# Designing a minibinder for a Slam-dependent surface lipoprotein

The target is a Slam-dependent surface lipoprotein from Pasteurellaceae: MAKKPADTWQDDERLHTCCGKYTDVRFGLKESSGPSEKDYFFYNGNPTPNMPTSGTAHYTGHSFIDFDDEVYPEVQTKLNVKKWEDDYIKGTATFDVDFASKKLSGTLHEARIEPISVRATINGNSFNGSATSKDFNTTAELEGKFYGENAKELGGLFFDNKNSWGGTFGASK

The starting binder has 66 residues: MTIQEKAEKIYDEAKKEGYPNVDIAFIIVLALIDFIDDNEDIKSESIVLPNGQDARVYRRDTKPKQ

In silico complex, binder last:
């Protein structure tokens, strides 16, 4: 039998993936083990072969946000989690895209933190930009791609140059 | 075996198991992670499979080097 992916975040030990709601994109985080801990943000899928050249679209989706709790102890406190619980933030995402102007903007949201604002420029089926939030002191670099026919879905990741915060996201229209 | 050849073998096996193509590409993400984990100077890597699927991985170091 084929394994059916979950319709939202699927967590398995050190692996967090999303998800069966999307036909053409997957995204998430893999934790490494050992004394020198590393996190791997990823996105993958079936890239959009022919991008729309005009019009707008609204996307809704999921976000995964992680941060260094030694750098951002006030954010850690706002999560109100027990010491044995993960402090990963699983939220929502919205994006607005204008294919003629090649601009993407959006918000990653979770109730316990300040929203993350996203801005990016589209080049081909990819986009690059930045993410900012009042909860974090640095601007994160953001990248991603459109997935599926007619840019049906999108996904990507973001990180700051100090590796103090970052995450992944994915969405569909 | 190259990373590309390993990825194609994983693709063939997962397809026989009936995974959707996007989930097959996710399995290949794990191979990229192993490659990056073996190469300390590489922070990110991408691959495009012959069928057009892609994967992108970025390593976020959570501790300072000692």
């Amino acid at each position: 039998m084929a394994k059916k992916p979950a319709d939202t975040w699927q967590d398995d030990e050190r692996l967090h993936t999303c998800c069966g709601k999307y036909t053409d994109v997957r995204f998430g985080l893999k934790e490494s083990s050992g004394p020198s801990e590393k996190d791997y943000f990823f996105y993958n899928g079936n890239p959009t072969p022919n991008m729309p050249t005009s019009g707008t679209a609204h996307y809704t989706g999921h976000s995964f946000i992680d941060f260094d709790d030694e750098v951002y102890p006030e954010v850690q406190t706002k999560l109100n989690v027990k010491k044995w619980e993960d402090d990963y933030i699983k939220g929502t995402a919205t994006f607005d895209v204008d294919f003629a102007s090649k601009k993407l903007s959006g918000t990653l949201h979770e109730a316990r933190i300040e929203p993350i604002s996203v801005r990016a420029t589209i080049n081909g089926n990819s986009f690059n930009g930045s993410a900012t939030s009042k909860d974090f002191n640095t601007t994160a670099e953001l990248e991603g791609k459109f997935y599926g026919e007619n840019a049906k879905e999108l996904g990507g990741l973001f990180f700051d140059n100090k590796n103090s915060w970052g995450g992944t996201f994915g969405a569909s229209k | 075996m190259t990373i590309q050849e390993k990825a194609e073998k994983i693709y063939d096996e997962a397809k026989k198991e009936g995974y959707p193509n996007v989930d097959i590409a996710f399995i290949i993400v794990l191979a990229l992670i192993d490659f990056i984990d073996d190469n300390e100077d590489i922070k990110s890597e991408s691959i495009v499979l012959p069928n057009g699927q892609d994967a992108r991985v970025y390593r976020r170091d959570t501790k300072p080097k000692q």

The site lies along the edge of a target β-sheet. The binder's second strand pairs with the backbone of target Asp39, Phe41, Tyr43 and Gly45, while its second helix covers target Leu15, Tyr40, Phe42 and Asn44. All structures and binding effects here are computed, so experiments might show something different. Each design is compared with the parent, the best binder so far.

1. The first design has histidine in place of Val22 and serine in place of Asp54. The valine touches target Asp24, Val25 and Arg26; the aspartate forms a salt bridge with target Lys145 and a hydrogen bond with Tyr147. With both mutations included, the binder is predicted to track the parent closely, and neither is kept. His22 makes no lasting contact, while Ser54 retains the backbone bond to target Gly45 and packing against Pro47. The contacts do not explain why the losses cost so little.

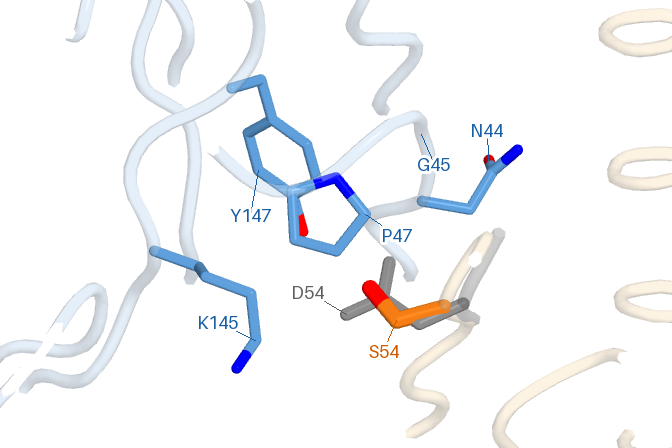
Serine (orange) in place of Asp54 (gray), with target Gly45, Pro47, Lys145 and Tyr147 (blue). The close-ups each come from a single predicted structure, whose polar contacts are dashed; the discussion ignores those that don't recur across predictions.

2. Asparagine goes in place of Arg56, a strand residue that pairs with target Tyr43 and forms a salt bridge with Glu143. The mutation is expected to leave the binder about as potent as the parent, which stays. Asn56 keeps the pairing and adds hydrogen bonds to target Tyr147 and the Tyr43 backbone, perhaps offsetting the lost bridge.

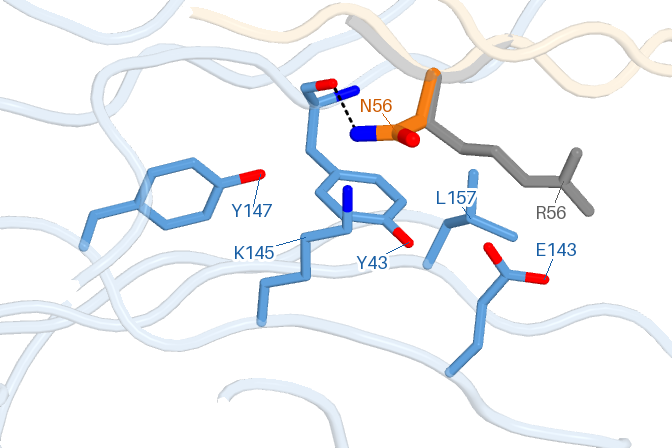
Asparagine in place of Arg56, with target Tyr43, Glu143 and Tyr147.

3. On the helix, methionine goes in place of Leu30, which rests against target Lys30. In the modelled complex, the variant binds about as favorably as the parent and is set aside. Met30 also reaches target Leu15, but this extra hydrophobic contact apparently adds little.

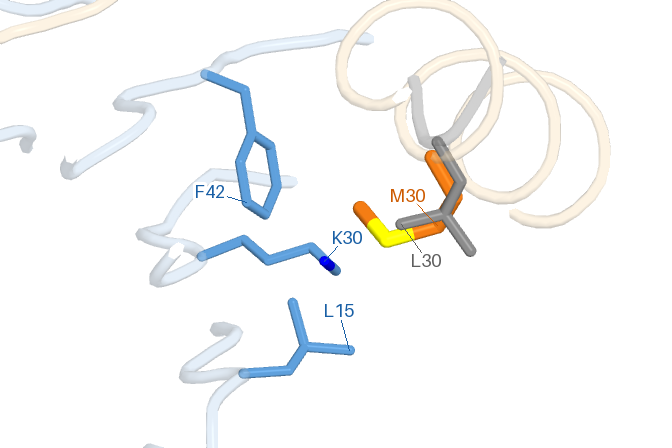
Methionine in place of Leu30, with target Leu15, Lys30 and Phe42.

4. This design has leucine in place of Ile36 and lysine in place of Arg59. Both original residues touch target Tyr40, and the arginine lies near the like charge of target Lys38. The variant is predicted to bind better and becomes the parent. The packing partners are unchanged, but the close approach of positive charges disappears. A better fit around target Tyr40 and Lys38 may be responsible, though neither mutation can be credited alone.

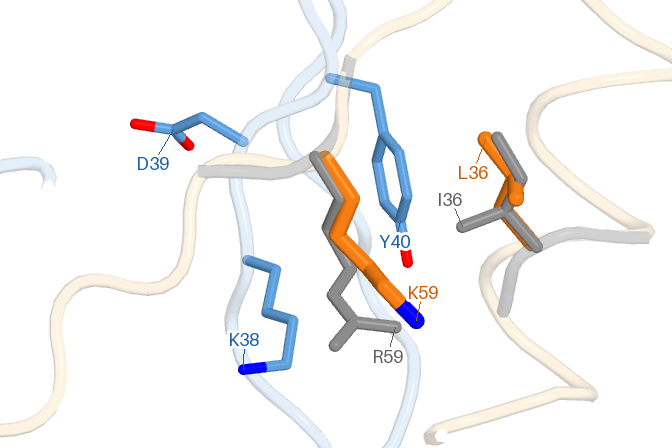
Lysine in place of Arg59 and leucine in place of Ile36, with target Lys38 and Tyr40.

5. Glutamine goes in place of Glu40, a loop residue that only grazes target Lys38. The mutation has a roughly neutral influence on predicted binding and is not kept. Gln40 has no stable partner, suggesting that this peripheral charge matters little.

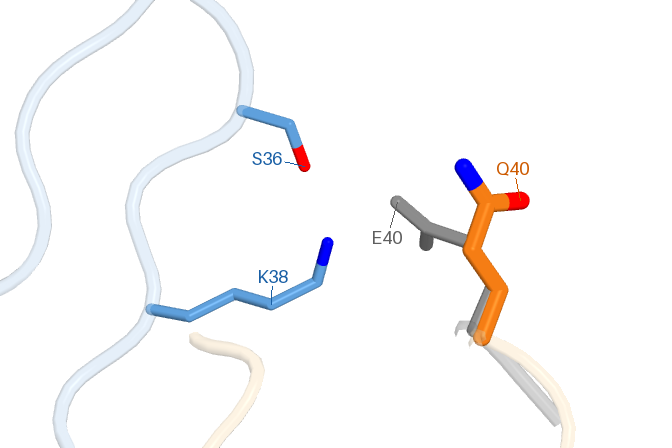
Glutamine in place of Glu40, with target Ser36 and Lys38.

6. Glutamate goes in place of Lys59, which lies against target Lys38 and Tyr40. As long as it carries this mutation, the binder is predicted to underperform the parent by far, so lysine stays. Glu59 keeps the packing and gains a salt bridge to target Lys38, while binder Tyr58 loses its hydrogen bond to target Asn163. These changes hardly explain so large a drop: pairing opposite charges does not guarantee a gain.

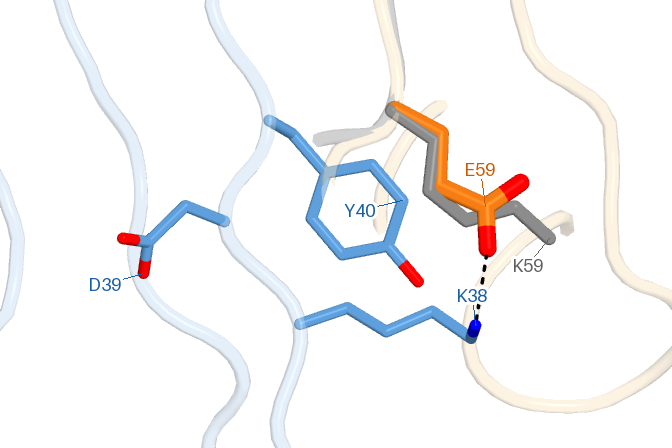
Glutamate in place of Lys59, with target Lys38, Asp39 and Tyr40.

7. Here aspartate goes in place of Asn21, which has no steady partner, and valine in place of Asp61, which brushes target Lys38 and Asn163. Together they are expected to render the binder more potent, and both are kept. Asp21 remains off the interface, Val61 forms a backbone hydrogen bond to target Asn163, and binder Asp37 bridges to target Lys38. Valine's preference for β-strands may help, although its effect is not isolated.

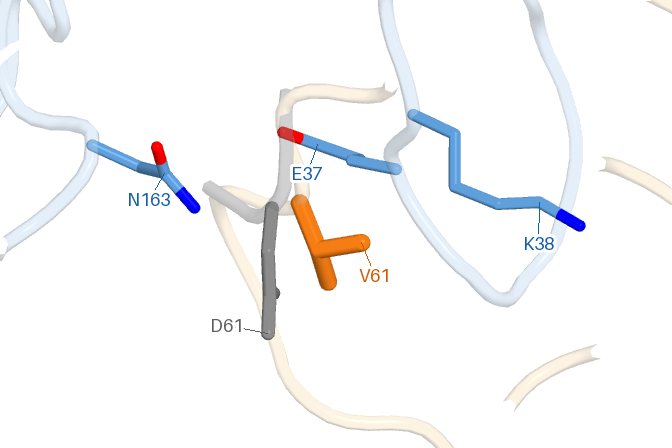
Valine in place of Asp61, with target Glu37, Lys38 and Asn163.

8. This design has glutamate in place of Asp54 and leucine in place of Lys63. The aspartate bonds to target Gly45, Lys145 and Tyr147; the loop lysine touches target Glu37 and bridges to Glu70. In the modelled complex, the variant binds less favorably than the parent and is dropped. Glu54 keeps the backbone pairing and salt bridge but loses the side-chain hydrogen bonds, and Leu63 merely skims target Asp68. Either the longer acid or the missing positive charge could be responsible.

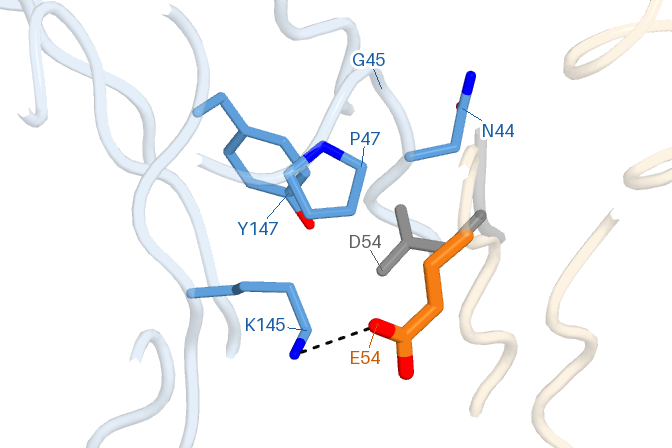
Glutamate in place of Asp54, with target Gly45, Lys145 and Tyr147.

9. Glutamate in place of Asp54 now accompanies alanine in place of Arg60. The arginine forms salt bridges with target Asp39 and Asp66 and hydrogen bonds with the backbone of Asn163 and Ser164. The variant is predicted to bind far worse and is discarded. Ala60 keeps the strand pairing and touches target Phe41 and Phe159, but cannot make arginine's polar contacts. Since design 8 also carries Glu54 and suffers less, losing the arginine probably contributes.

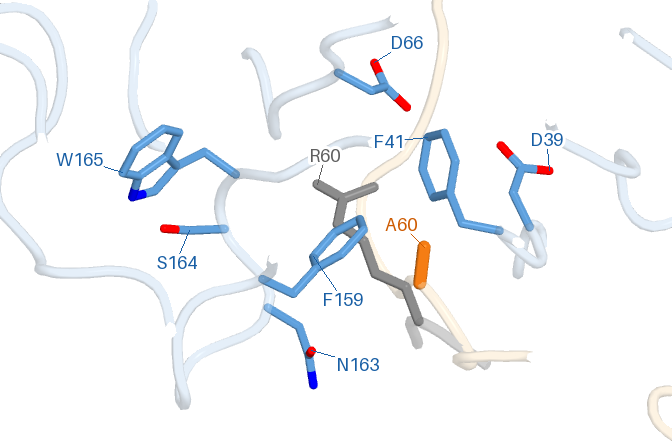
Alanine in place of Arg60, with target Asp39, Phe41, Asp66 and Phe159.

10. Threonine goes in place of Ala25, a helix residue that scarcely reaches target Asn44. The mutation favors predicted binding and is carried forward. Thr25 both packs against that asparagine and hydrogen-bonds to it, and the backbone of binder Val22 bonds to it as well. A slightly larger side chain with a hydroxyl seems to suit this amide.

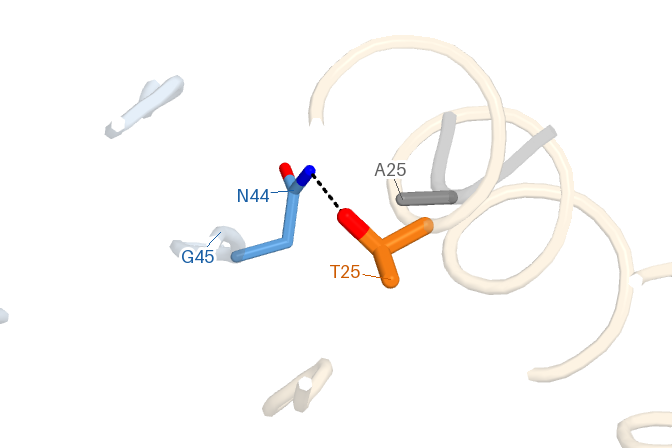
Threonine in place of Ala25, with target Asn44 and Gly45.

11. This design has proline in place of Phe26 and tyrosine in place of Arg60. The phenylalanine covers target Leu15, Thr17 and Phe42; the arginine bridges to target Asp39 and Asp66. With both mutations included, the binder is predicted to fall far short of the parent, which stays. Pro26 makes no lasting contact and may distort the helix. Tyr60 reaches target Trp165 and bonds to the nearby backbone, but forms no salt bridge. Either mutation could account for the drop.

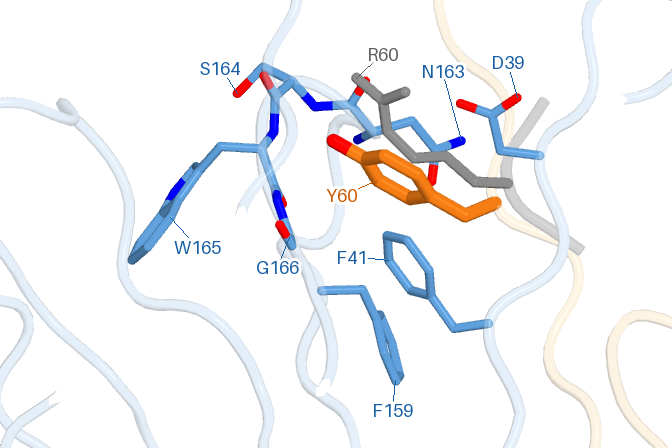
Tyrosine in place of Arg60, with target Asp39, Phe41, Asn163 and Trp165.

12. Tryptophan goes in place of Tyr19, a loop residue without a steady partner, and tyrosine in place of Val22, which nestles against target Asp24, Val25 and Arg26. The pair is expected to render the binder less potent and is dropped. Trp19 finds no partner, Tyr22 engages only target Arg26, and binder Thr25 loses its hydrogen bond to target Asn44. The large ring may shift the helix, although histidine was tolerated at position 22 and Trp19 could also contribute.

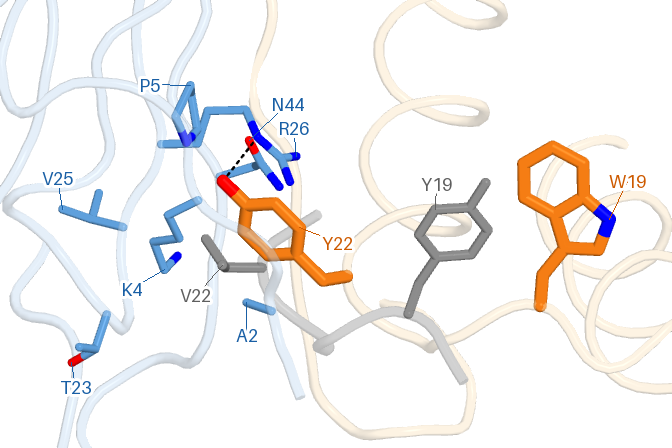
Tyrosine in place of Val22 and tryptophan in place of Tyr19, with target Val25, Arg26 and Asn44.

13. Valine goes in place of Arg60, the partner of target Asp39 and Asp66, and asparagine in place of Lys63, which touches target Glu37. In the modelled complex, the variant binds far less favorably than the parent and is discarded. Asn63 preserves its contact, whereas Val60 retains the strand pairing but loses the salt bridges. Each large drop involving position 60 shares this loss, suggesting that the charge matters, though arginine is never replaced alone.

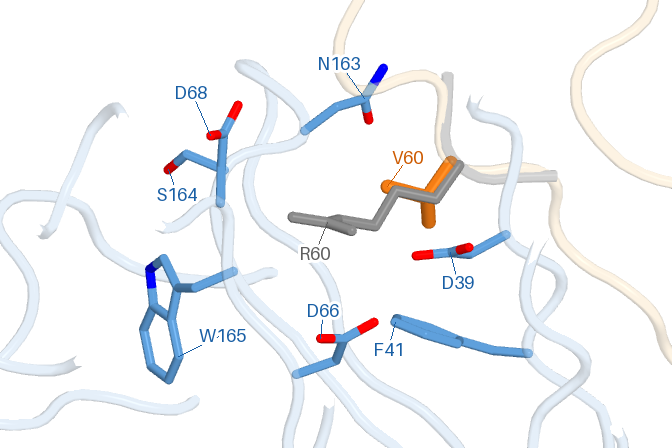
Valine in place of Arg60, with target Asp39, Phe41, Asp66 and Asn163.

14. Lysine goes in place of Thr62, a loop residue whose backbone pairs with target Glu37. The variant is predicted to bind about as well as the parent and is not kept. Lys62 retains the pairing and adds salt bridges to target Asp39 and Asp66. Binder Arg60 already engages these acids, so another positive charge may offer little.

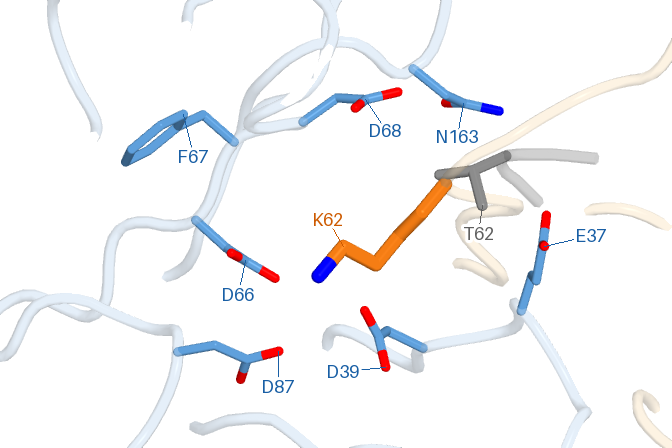
Lysine in place of Thr62, with target Glu37, Asp39 and Asp66.

15. On the helix, threonine goes in place of Asp23, which forms a salt bridge with target Arg26. The mutation favors predicted binding and joins the parent. Thr23 makes no steady contact, and binder Val22 loses touch with target Asp24, so the contacts do not explain the gain.

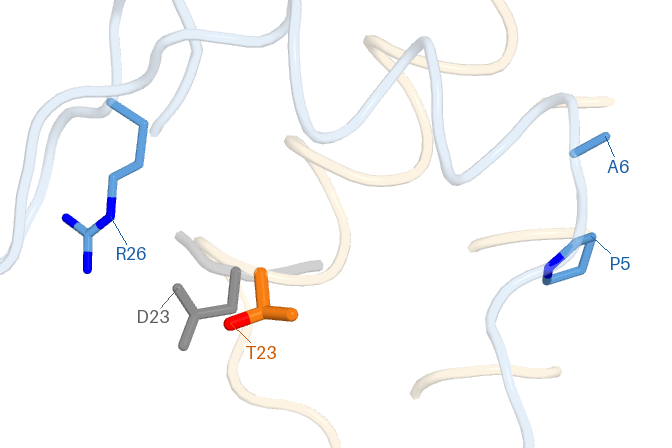
Threonine in place of Asp23, with target Pro5, Ala6 and Arg26.

16. This design has serine in place of Gln53, which rests on target Asn46, and asparagine in place of Arg56, which engages target Tyr43 and Glu143. As long as both are included, the binder is predicted to outbind the parent, and both are kept. Ser53 only brushes target Gly45, Asn46 and Pro47, while Asn56 trades the salt bridge for another hydrogen bond to the target Tyr43 backbone. Asn56 alone was neutral in design 2, so the gain may reflect Ser53, the combination or the changed parent.

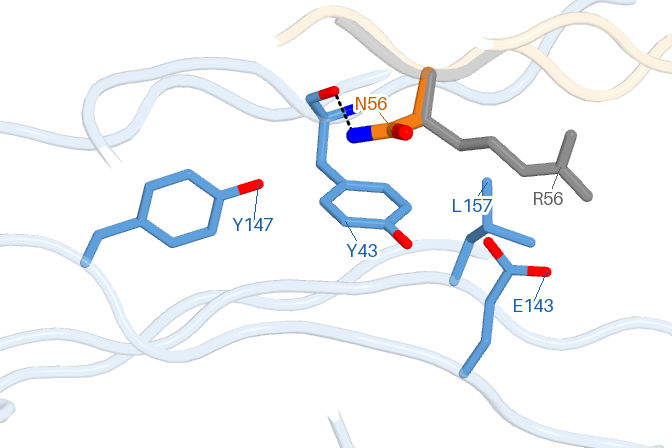
Asparagine in place of Arg56, with target Tyr43, Glu143, Tyr147 and Leu157.

Design 16 is the best overall and is predicted to bind far better than the start, with a confidently modelled interface. It carries Asp21, Thr23, Thr25, Leu36, Ser53, Asn56, Lys59 and Val61: MTIQEKAEKIYDEAKKEGYPDVTITFIIVLALIDFLDDNEDIKSESIVLPNGSDANVYKRVTKPKQ

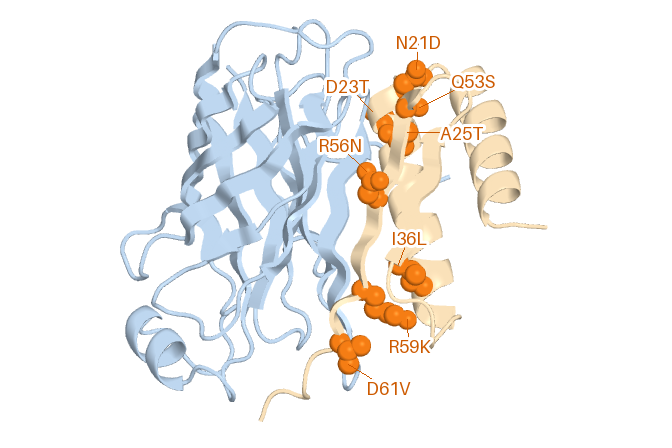
The final complex, with the target pale blue, the binder pale orange and side chains that differ from the start as orange spheres.

Against this target, the predictions favor a binder that extends the sheet through backbone bonds at positions 54, 56, 58 and 60. Along that strand they favor arginine at 60 for target Asp39 and Asp66, and lysine at 59 against target Lys38 and Tyr40. The best design also has aromatic Tyr58 over target Leu157 and Phe159, and short polar side chains at 54 and 56.

On the helix, hydrophobic Phe26, Val29, Ile33 and Leu36 cover target Leu15, Phe42 and Tyr40, and the predictions favor threonine at 25 to meet target Asn44. They disfavor glutamate at 59 and, on the evidence of paired mutations, replacing Arg60 or introducing proline at 26, tyrosine at 22 or glutamate at 54. Salt bridges are best judged individually: those at 60 appear important, those added at 62 bring no predicted gain, and those at 23 and 56 can be given up.